# Substitutions in a minibinder against a YbjN domain-containing protein

The target was a YbjN domain-containing protein from Aureispira.

Target sequence: MPILESHRQLINDAILSLGIKPDICQQKENPNLWKLHRGTAQVIIVVQESTNHLEDKVSTISMMSPILQIPTDFEKTKELYDFILDANHKLITESFSVSNQWLLLNSSYYLDDMRRQEIIQMLDALSFHAQSFIRIIGEEFGINQETK

Starting binder sequence: MSIIEELKEALAKTDNIGYKLNHIYNALVEATKEERKEIRKIRKKVIKEASEEEKKLLRDNNYIDEDDKPIKDPEKQHGFYADGYKYKDIDEDE

Modelled complex:
């Protein structure tokens, strides 16, 4: 099922209710993509068509927050990965992943049943944990990150 | 519509005190220096008129300190904001 304008409007309504003009968050060349911040965390929101485990086409909302860039040849990589695997076991709706040397915190849901408040709750949970993990992992592993 | 009028309209539609502070911060980012003076007066009024329950929410989320003064650096708050100007250029002129 293709992404509908009503899906984008739902995201815009959630962002506006949080006190942000959605047009400055929504990307001009990709209207299914938004970027915003909470504290030190950046949050990237994408809506897209995906395929579920039954091969059905579904609409999804995904949120991603970059936590840190993992240094090349990082001495404590095993300890870092053990930490994030343990965190993944404990988190309720979020999970870590690594992409292109970036440690990312992610959350994804099916979009078709969501309401504005549920998008706000998803944003709140992801961004809260992202802020916490930026601090905790930076301190624990001595990894300094440049701010935007 | 002016940034001040847009802000006042947004505040009237918003029940959550933290989201009101988000609106105020993001209006400060877009405002001229003269408009920022008025927006800061609006912020002071919103905080002053907040109930004790609302003030607890603001403190718990680092929108205000223990003296009910705004915490101005958005990176120190648990509020949401768009990409924007550095707070020192926007909010330290007082």
């Amino acid at each position: 099922m293709p992404i509908l304008e009503s899906h984008r409007q739902l995201i815009n309504d959630a962002i506006l209710s949080l006190g942000i003009k959605p047009d400055i968050c929504q990307q001009k060349e990709n209207p299914n993509l938004w970027k915003l911040h909470r504290g030190t965390a950046q949050v990237i929101i994408v809506v897209q068509e995906s395929t579920n485990h039954l091969e059905d086409k579904v609409s999804t909302i995904s949120m991603m927050s970059p936590i840190l860039q993992i240094p090349t040849d990082f001495e404590k990589t095993k300890e870092l990965y053990d930490f994030i695997l343990d965190a993944n076991h404990k988190l309720i709706t979020e999970s870590f992943s690594v992409s292109n040397q970036w440690l990312l915190l992610n959350s994804s849901y099916y979009l078709d049943d969501m309401r504005r408040q549920e998008i706000i709750q998803m944003l709140d949970a992801l961004s809260f944990h992202a802020q916490s993990f930026i601090r905790i992992i930076g301190e624990e592993f001595g990894i300094n990150q440049e701010t935007k | 519509m002016s940034i001040i009028e847009e802000l006042k309209e947004a505040l009237a539609k918003t029940d959550n005190i933290g989201y009101k502070l988000n609106h105020i911060y993001n209006a400060l980012v877009e405002a001229t220096k003269e408009e920022r003076k008025e927006i800061r007066k609006i912020r002071k009024k919103v905080i002053k008129e907040a109930s004790e329950e609302e003030k607890k929410l603001l403190r718990d989320n680092n929108y205000i300190d223990e003296d009910d003064k705004p915490i101005k650096d958005p990176e120190k708050q648990h509020g949401f904001y768009a990409d924007g100007y550095k707070y020192k250029d926007i909010d330290e002129d007082e």

All structures and binding outcomes described here were computed, not measured.

## 1. Y19L, N26I and F80L

The first mutant combined Y19L and N26I in helix 2 with F80L in a loop. It scored far below the template, the best design so far, which here was the starting binder.

In the template, Tyr19 lay against target Leu18, Asn26 hydrogen-bonded to the backbone of target Gly19, and Phe80 sat among target Leu18, Ile20, Arg38, Leu123 and Ser127. Isoleucine cannot make that side-chain bond, and leucine offers less surface than either ring. The mutant could not be placed reliably, and no single substitution could be blamed.

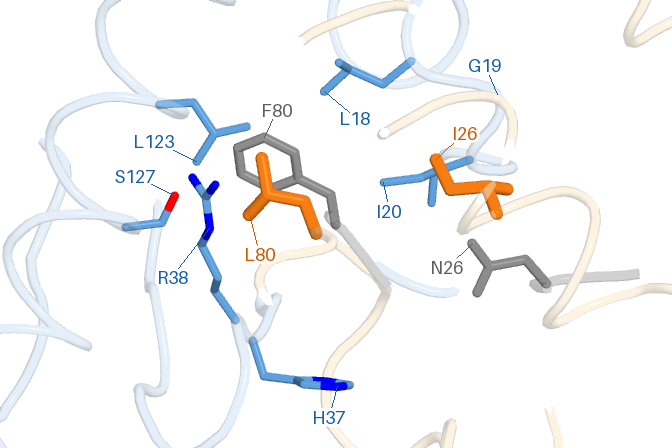
F80L and N26I near target Leu18, Gly19, Ile20 and Arg38, with old side chains gray, new ones orange and target residues blue. The close-ups each come from a single predicted structure, whose polar contacts are dashed; the text counts only contacts that most of the models share.

## 2. Y19K, E30F and F80Y

Together, Y19K, E30F and F80Y were predicted to bind far worse. Replacing Glu30 in helix 2 removed a salt-bridge partner of target Lys21, while Tyr80 added a hydroxyl to a ring that had occupied a largely nonpolar pocket. Either may have been costly, as may losing the Tyr19 ring, but no dependable binding mode emerged.

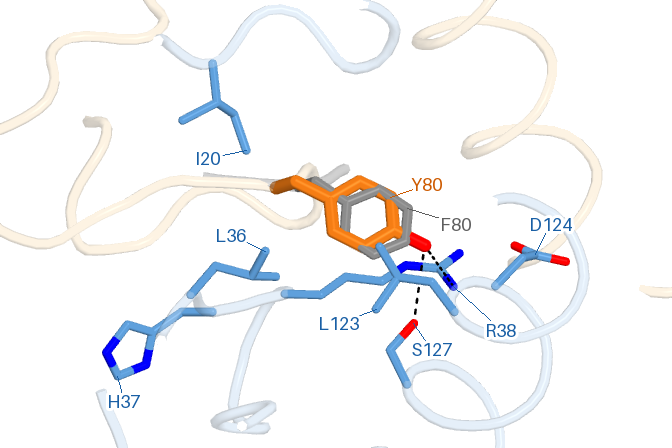
F80Y with target Ile20, Leu36, Arg38, Leu123 and Asp124.

## 3. F80W

With F80W alone, the mutant scored about level with the template. Tryptophan kept the contacts of phenylalanine and also reached target Leu36, His37 and Val43. The pocket seemed to have room for the larger ring, but the extra contact brought no clear gain, and the template was kept.

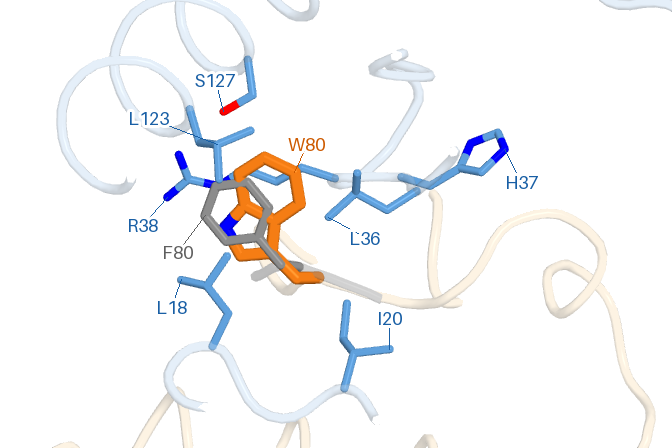
F80W among target Leu18, Ile20, Leu36, Arg38 and Leu123.

## 4. E75Q

The loop substitution E75Q was predicted to destabilize the complex severely. Glu75 had rested against target Gly39, and the mutant's placement was uncertain. Glutamine is similar in size but neutral, so the charge may have mattered, although no salt bridge supported that reading.

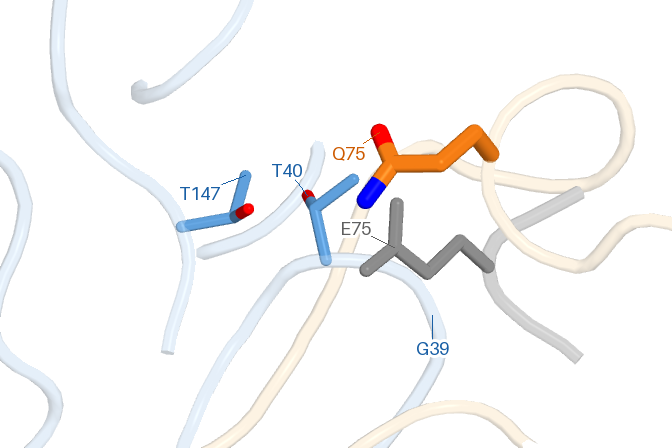
E75Q, laid onto the template's pose, near target Gly39 and Thr40.

## 5. E6Q, P74G and E75L

A mutant carrying E6Q, P74G and E75L came out behind in the prediction, with no reliable docked structure. Glu6 in helix 1 had formed a salt bridge with target Lys21, which glutamine cannot do. Pro74 had only grazed target Gly39, but glycine may have loosened the loop, and Glu75 again lost its charge.

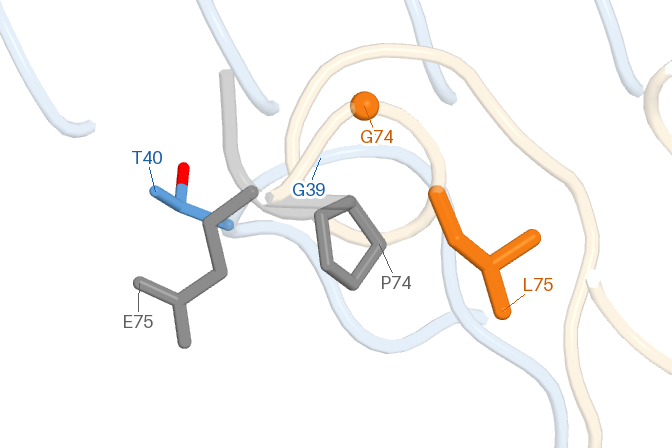
P74G and E75L, laid onto the template's pose, beside target Gly39 and Thr40.

## 6. Y19R

On its own, Y19R was predicted to bind worse. A flexible, charged side chain replaced the ring that had lain against target Leu18. Poorer nonpolar contact was a possible cause, but the model was too uncertain to show what arginine did.

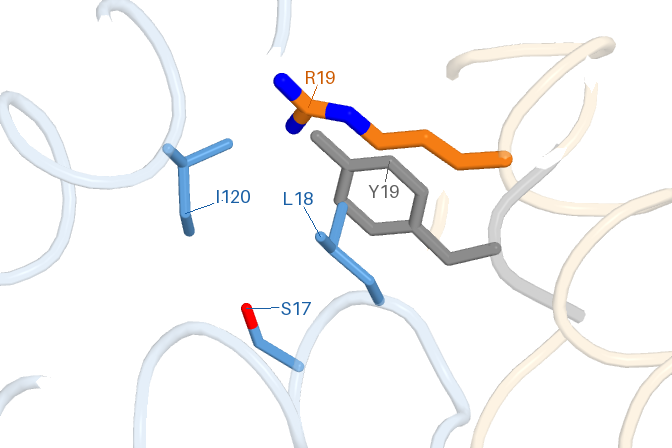
Y19R near target Ser17, Leu18 and Ile120.

## 7. F80E

The F80E mutant scored far below the template and found no convincing position on the target. Burying a carboxylate near target Leu18, Ile20 and Leu123 would mean shedding water as well as losing the ring's contacts. Nearby target Arg38 apparently could not compensate.

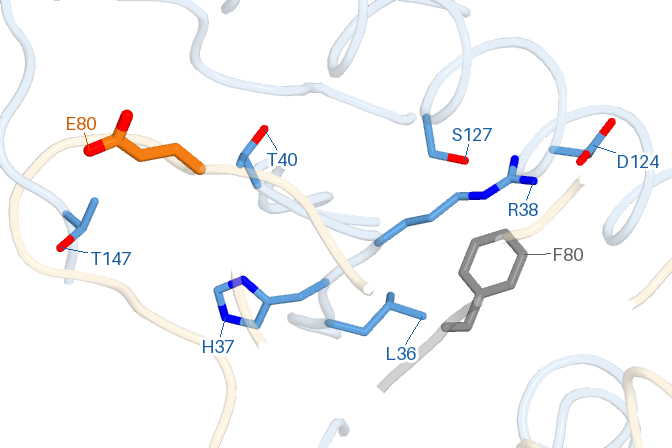
F80E, laid onto the template's pose, near target Leu36, Arg38, Asp124 and Ser127.

## 8. H78N

The loop substitution H78N was predicted to stabilize the complex. His78 had hydrogen-bonded to target Arg38 through its backbone alone. Asn78 kept that bond and added side-chain bonds to target Arg38 and Gln131, probably because its compact amide, both donor and acceptor, suited this polar edge of the pocket. This mutant became the template.

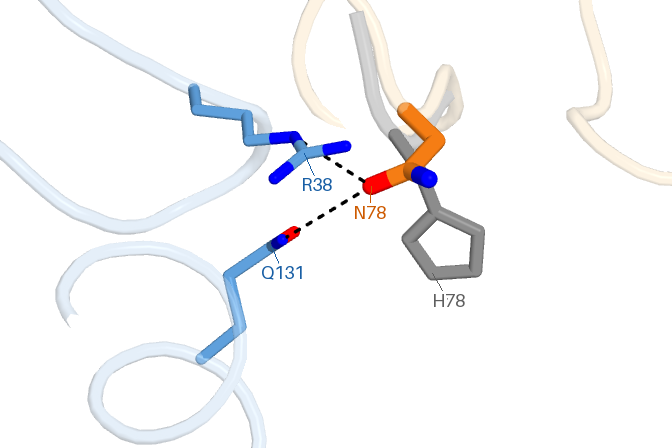
H78N with target Arg38 and Gln131.

## 9. N22Q

With N22Q in helix 2, the design came out far behind in the prediction. Gln22 still hydrogen-bonded to the backbone of target Leu18 but no longer lay against target Gly19, which binder Asn26 now touched. Binder Phe80 also lost target Ile20. The extra methylene may have disturbed a close fit, though these shifts seemed small for so large a loss.

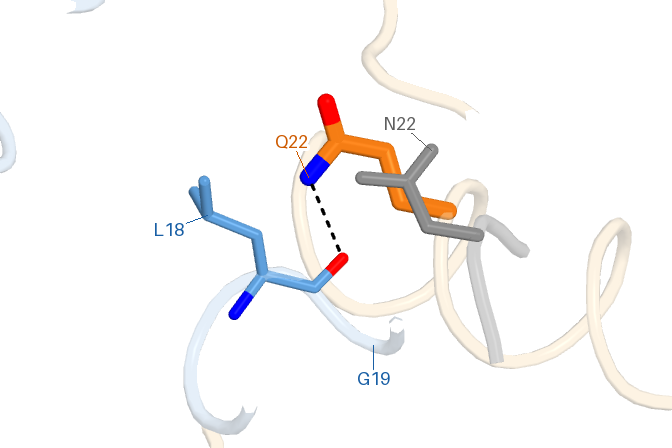
N22Q beside target Leu18 and Gly19.

## 10. E6Q, E75A and F80M

The combination of E6Q, E75A and F80M was predicted to bind worse. Gln6 lost the salt bridge to target Lys21, Ala75 touched target Lys148 instead of Gly39, and Met80 kept most pocket contacts but missed target Leu36. Binder Tyr81 also lost its packing against target Arg38. New contacts, including backbone bonds from binder Gly79 and Asp83 to target Gly39 and Lys35 respectively, apparently did not offset these losses.

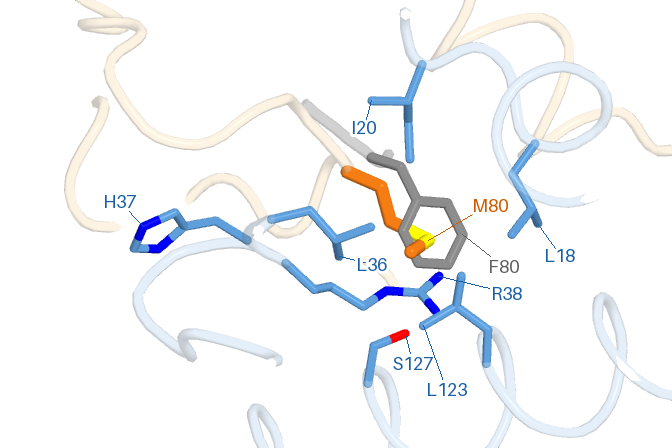
F80M among target Leu18, Ile20, Leu36, Arg38 and Leu123.

## 11. H23Y, N78H and A82G

The mutant with H23Y, N78H and A82G scored below the template. In helix 2, Tyr23 kept the histidine's contact with target Gly19 and added hydrogen bonds to the backbone of target Leu16 and Gly19. However, His78 lacked the side-chain bond to target Arg38, though it still reached Gln131, and Gly82 only brushed target Ile24, where alanine had rested. The loop's losses may have outweighed the gains, leaving the worth of Tyr23 unknown.

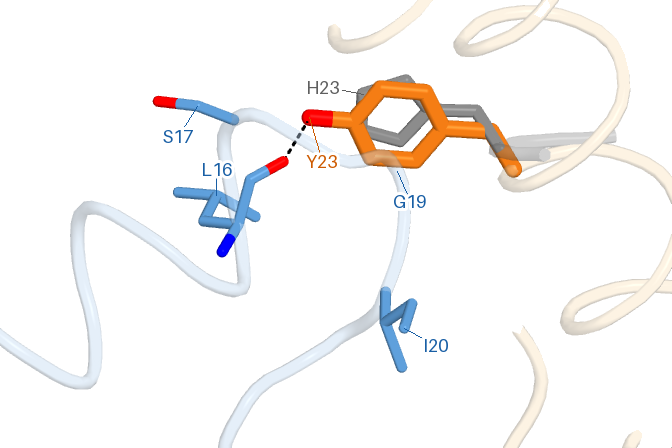
H23Y near target Leu16, Ser17, Gly19 and Ile20.

## 12. F80W

Introduced into the template containing Asn78, F80W came out ahead in the prediction. Relative to phenylalanine in this background, tryptophan added target His37, Val43 and Ser127. Binder His23 gained a backbone bond to target Gly19, and binder Asp83 gained contact with target Lys35 and a hydrogen bond to Gln42.

The same substitution had been neutral with His78, so Asn78 may have set the loop in a position to benefit from the larger ring. The mutant became the new template.

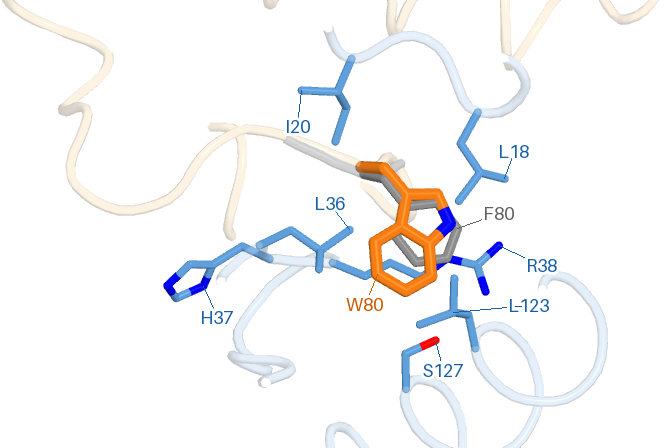
F80W with target Leu36, His37, Arg38, Leu123 and Ser127.

## 13. E30W, E75H and D83W

Combining E30W, E75H and D83W was predicted to destabilize the complex greatly, and no trustworthy arrangement was found. Rings replaced acids that had engaged the target: Glu30 at Lys21, Glu75 at Gly39 and Thr40, and loop residue Asp83 through hydrogen bonds to His37 and Gln42. Bulk, lost charge or lost bonds could each have contributed.

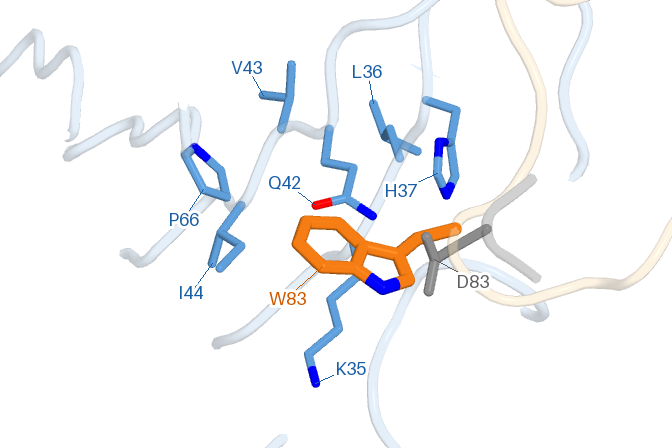
D83W near target Lys35, His37, Gln42 and Ile44.

## 14. T14A, Y19R and E30V

A mutant bearing T14A, Y19R and E30V scored far above the template and replaced it. Arg19 preserved contact with target Leu18 and added a hydrogen bond to the backbone of target Ser17. Val30 exchanged the salt bridge to target Lys21 for nonpolar contact with target Ile24. Loop position 14 had no lasting target contact before or after, while binder Glu75 and Trp80 lost target Gly39 and Ile20, respectively.

Y19R alone had scored below the starting binder, so any benefit from it probably depended on the other substitutions, new or inherited. None of the three could be credited separately.

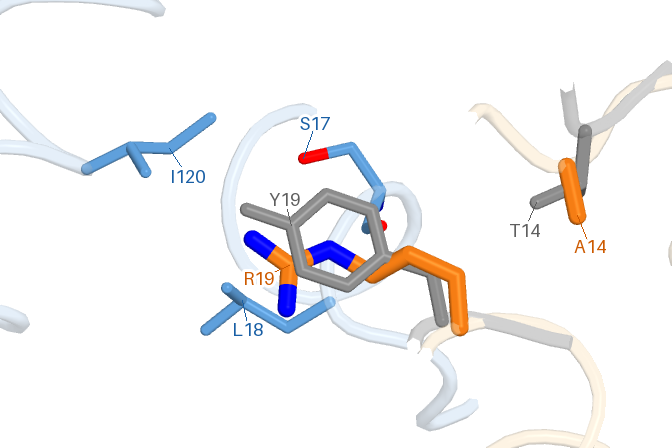
Y19R and T14A, shown with target Ser17, Leu18 and Ile120.

## 15. K48E

The charge reversal K48E in helix 3 was predicted to bind far worse. Neither side chain consistently touched the target, and binder Glu75 regained target Gly39, so the contacts did not explain the result. An effect on the binder's fold or overall charge was possible.

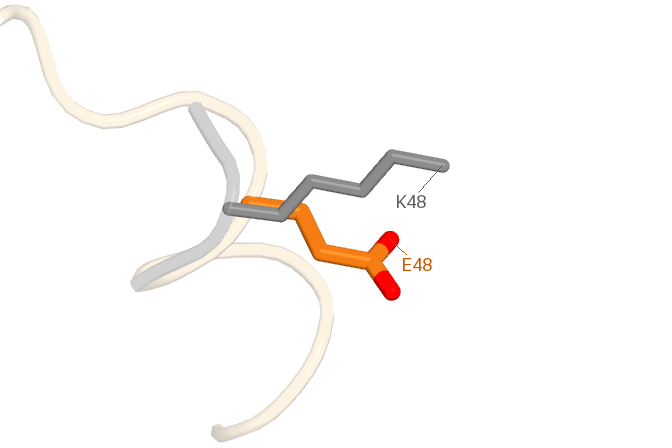
K48E, with no target residue close enough to be drawn.

## 16. D73N

The loop substitution D73N scored below the template. Neither residue held a persistent target contact, so the interface offered no explanation. Aspartate may have helped shape the loop leading to residues 78 to 83.

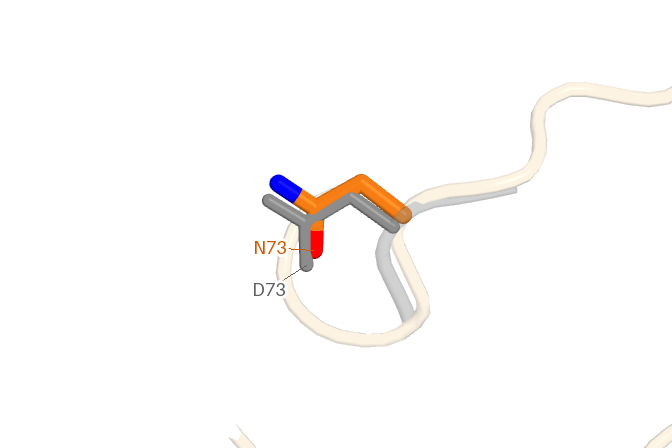
D73N, with no target residue within drawing range.

## What the predictions favored

The best design was mutant 14, carrying T14A, Y19R, E30V, H78N and F80W. It was predicted to bind far better than the starting binder, with a confidently modelled interface.

Final binder sequence: MSIIEELKEALAKADNIGRKLNHIYNALVVATKEERKEIRKIRKKVIKEASEEEKKLLRDNNYIDEDDKPIKDPEKQNGWYADGYKYKDIDEDE

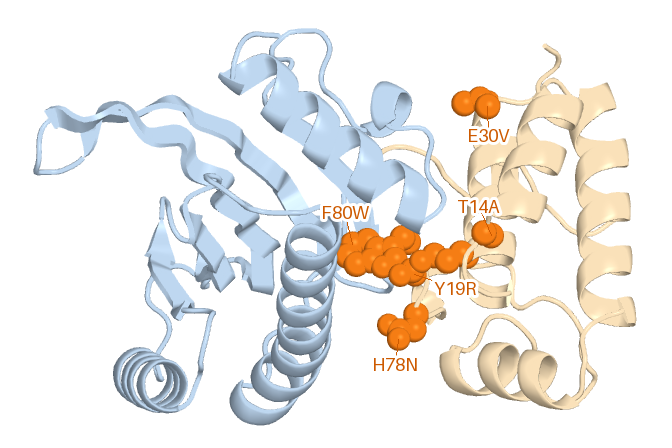
The final complex, with the target pale blue, the binder pale orange and side chains that differ from the start as orange spheres.

The predictions favored a large aromatic residue at binder position 80, filling the pocket formed by target Leu18, Leu36, Arg38, Val43 and Leu123. Tryptophan did best when paired with a small amide at 78 that bonded to target Arg38 and Gln131. The neighboring binder residues Gly79, Tyr81 and Asp83 added hydrogen bonds to target Gly39, His37 and Gln42.

In helix 2, the favored design used polar residues, Arg19, Asn22, His23 and Asn26, to bond to the target backbone from Ser17 to Gly19. Small nonpolar side chains at binder positions 30 and 82 met target Ile24, and binder Glu6 paired with target Lys21. Arg19 and Val30 were supported only in combination, together with Ala14.

The predictions argued against an acid at 80, lengthening Asn22, or replacing Glu75. They also disfavored K48E and D73N, although neither position steadily touched the target.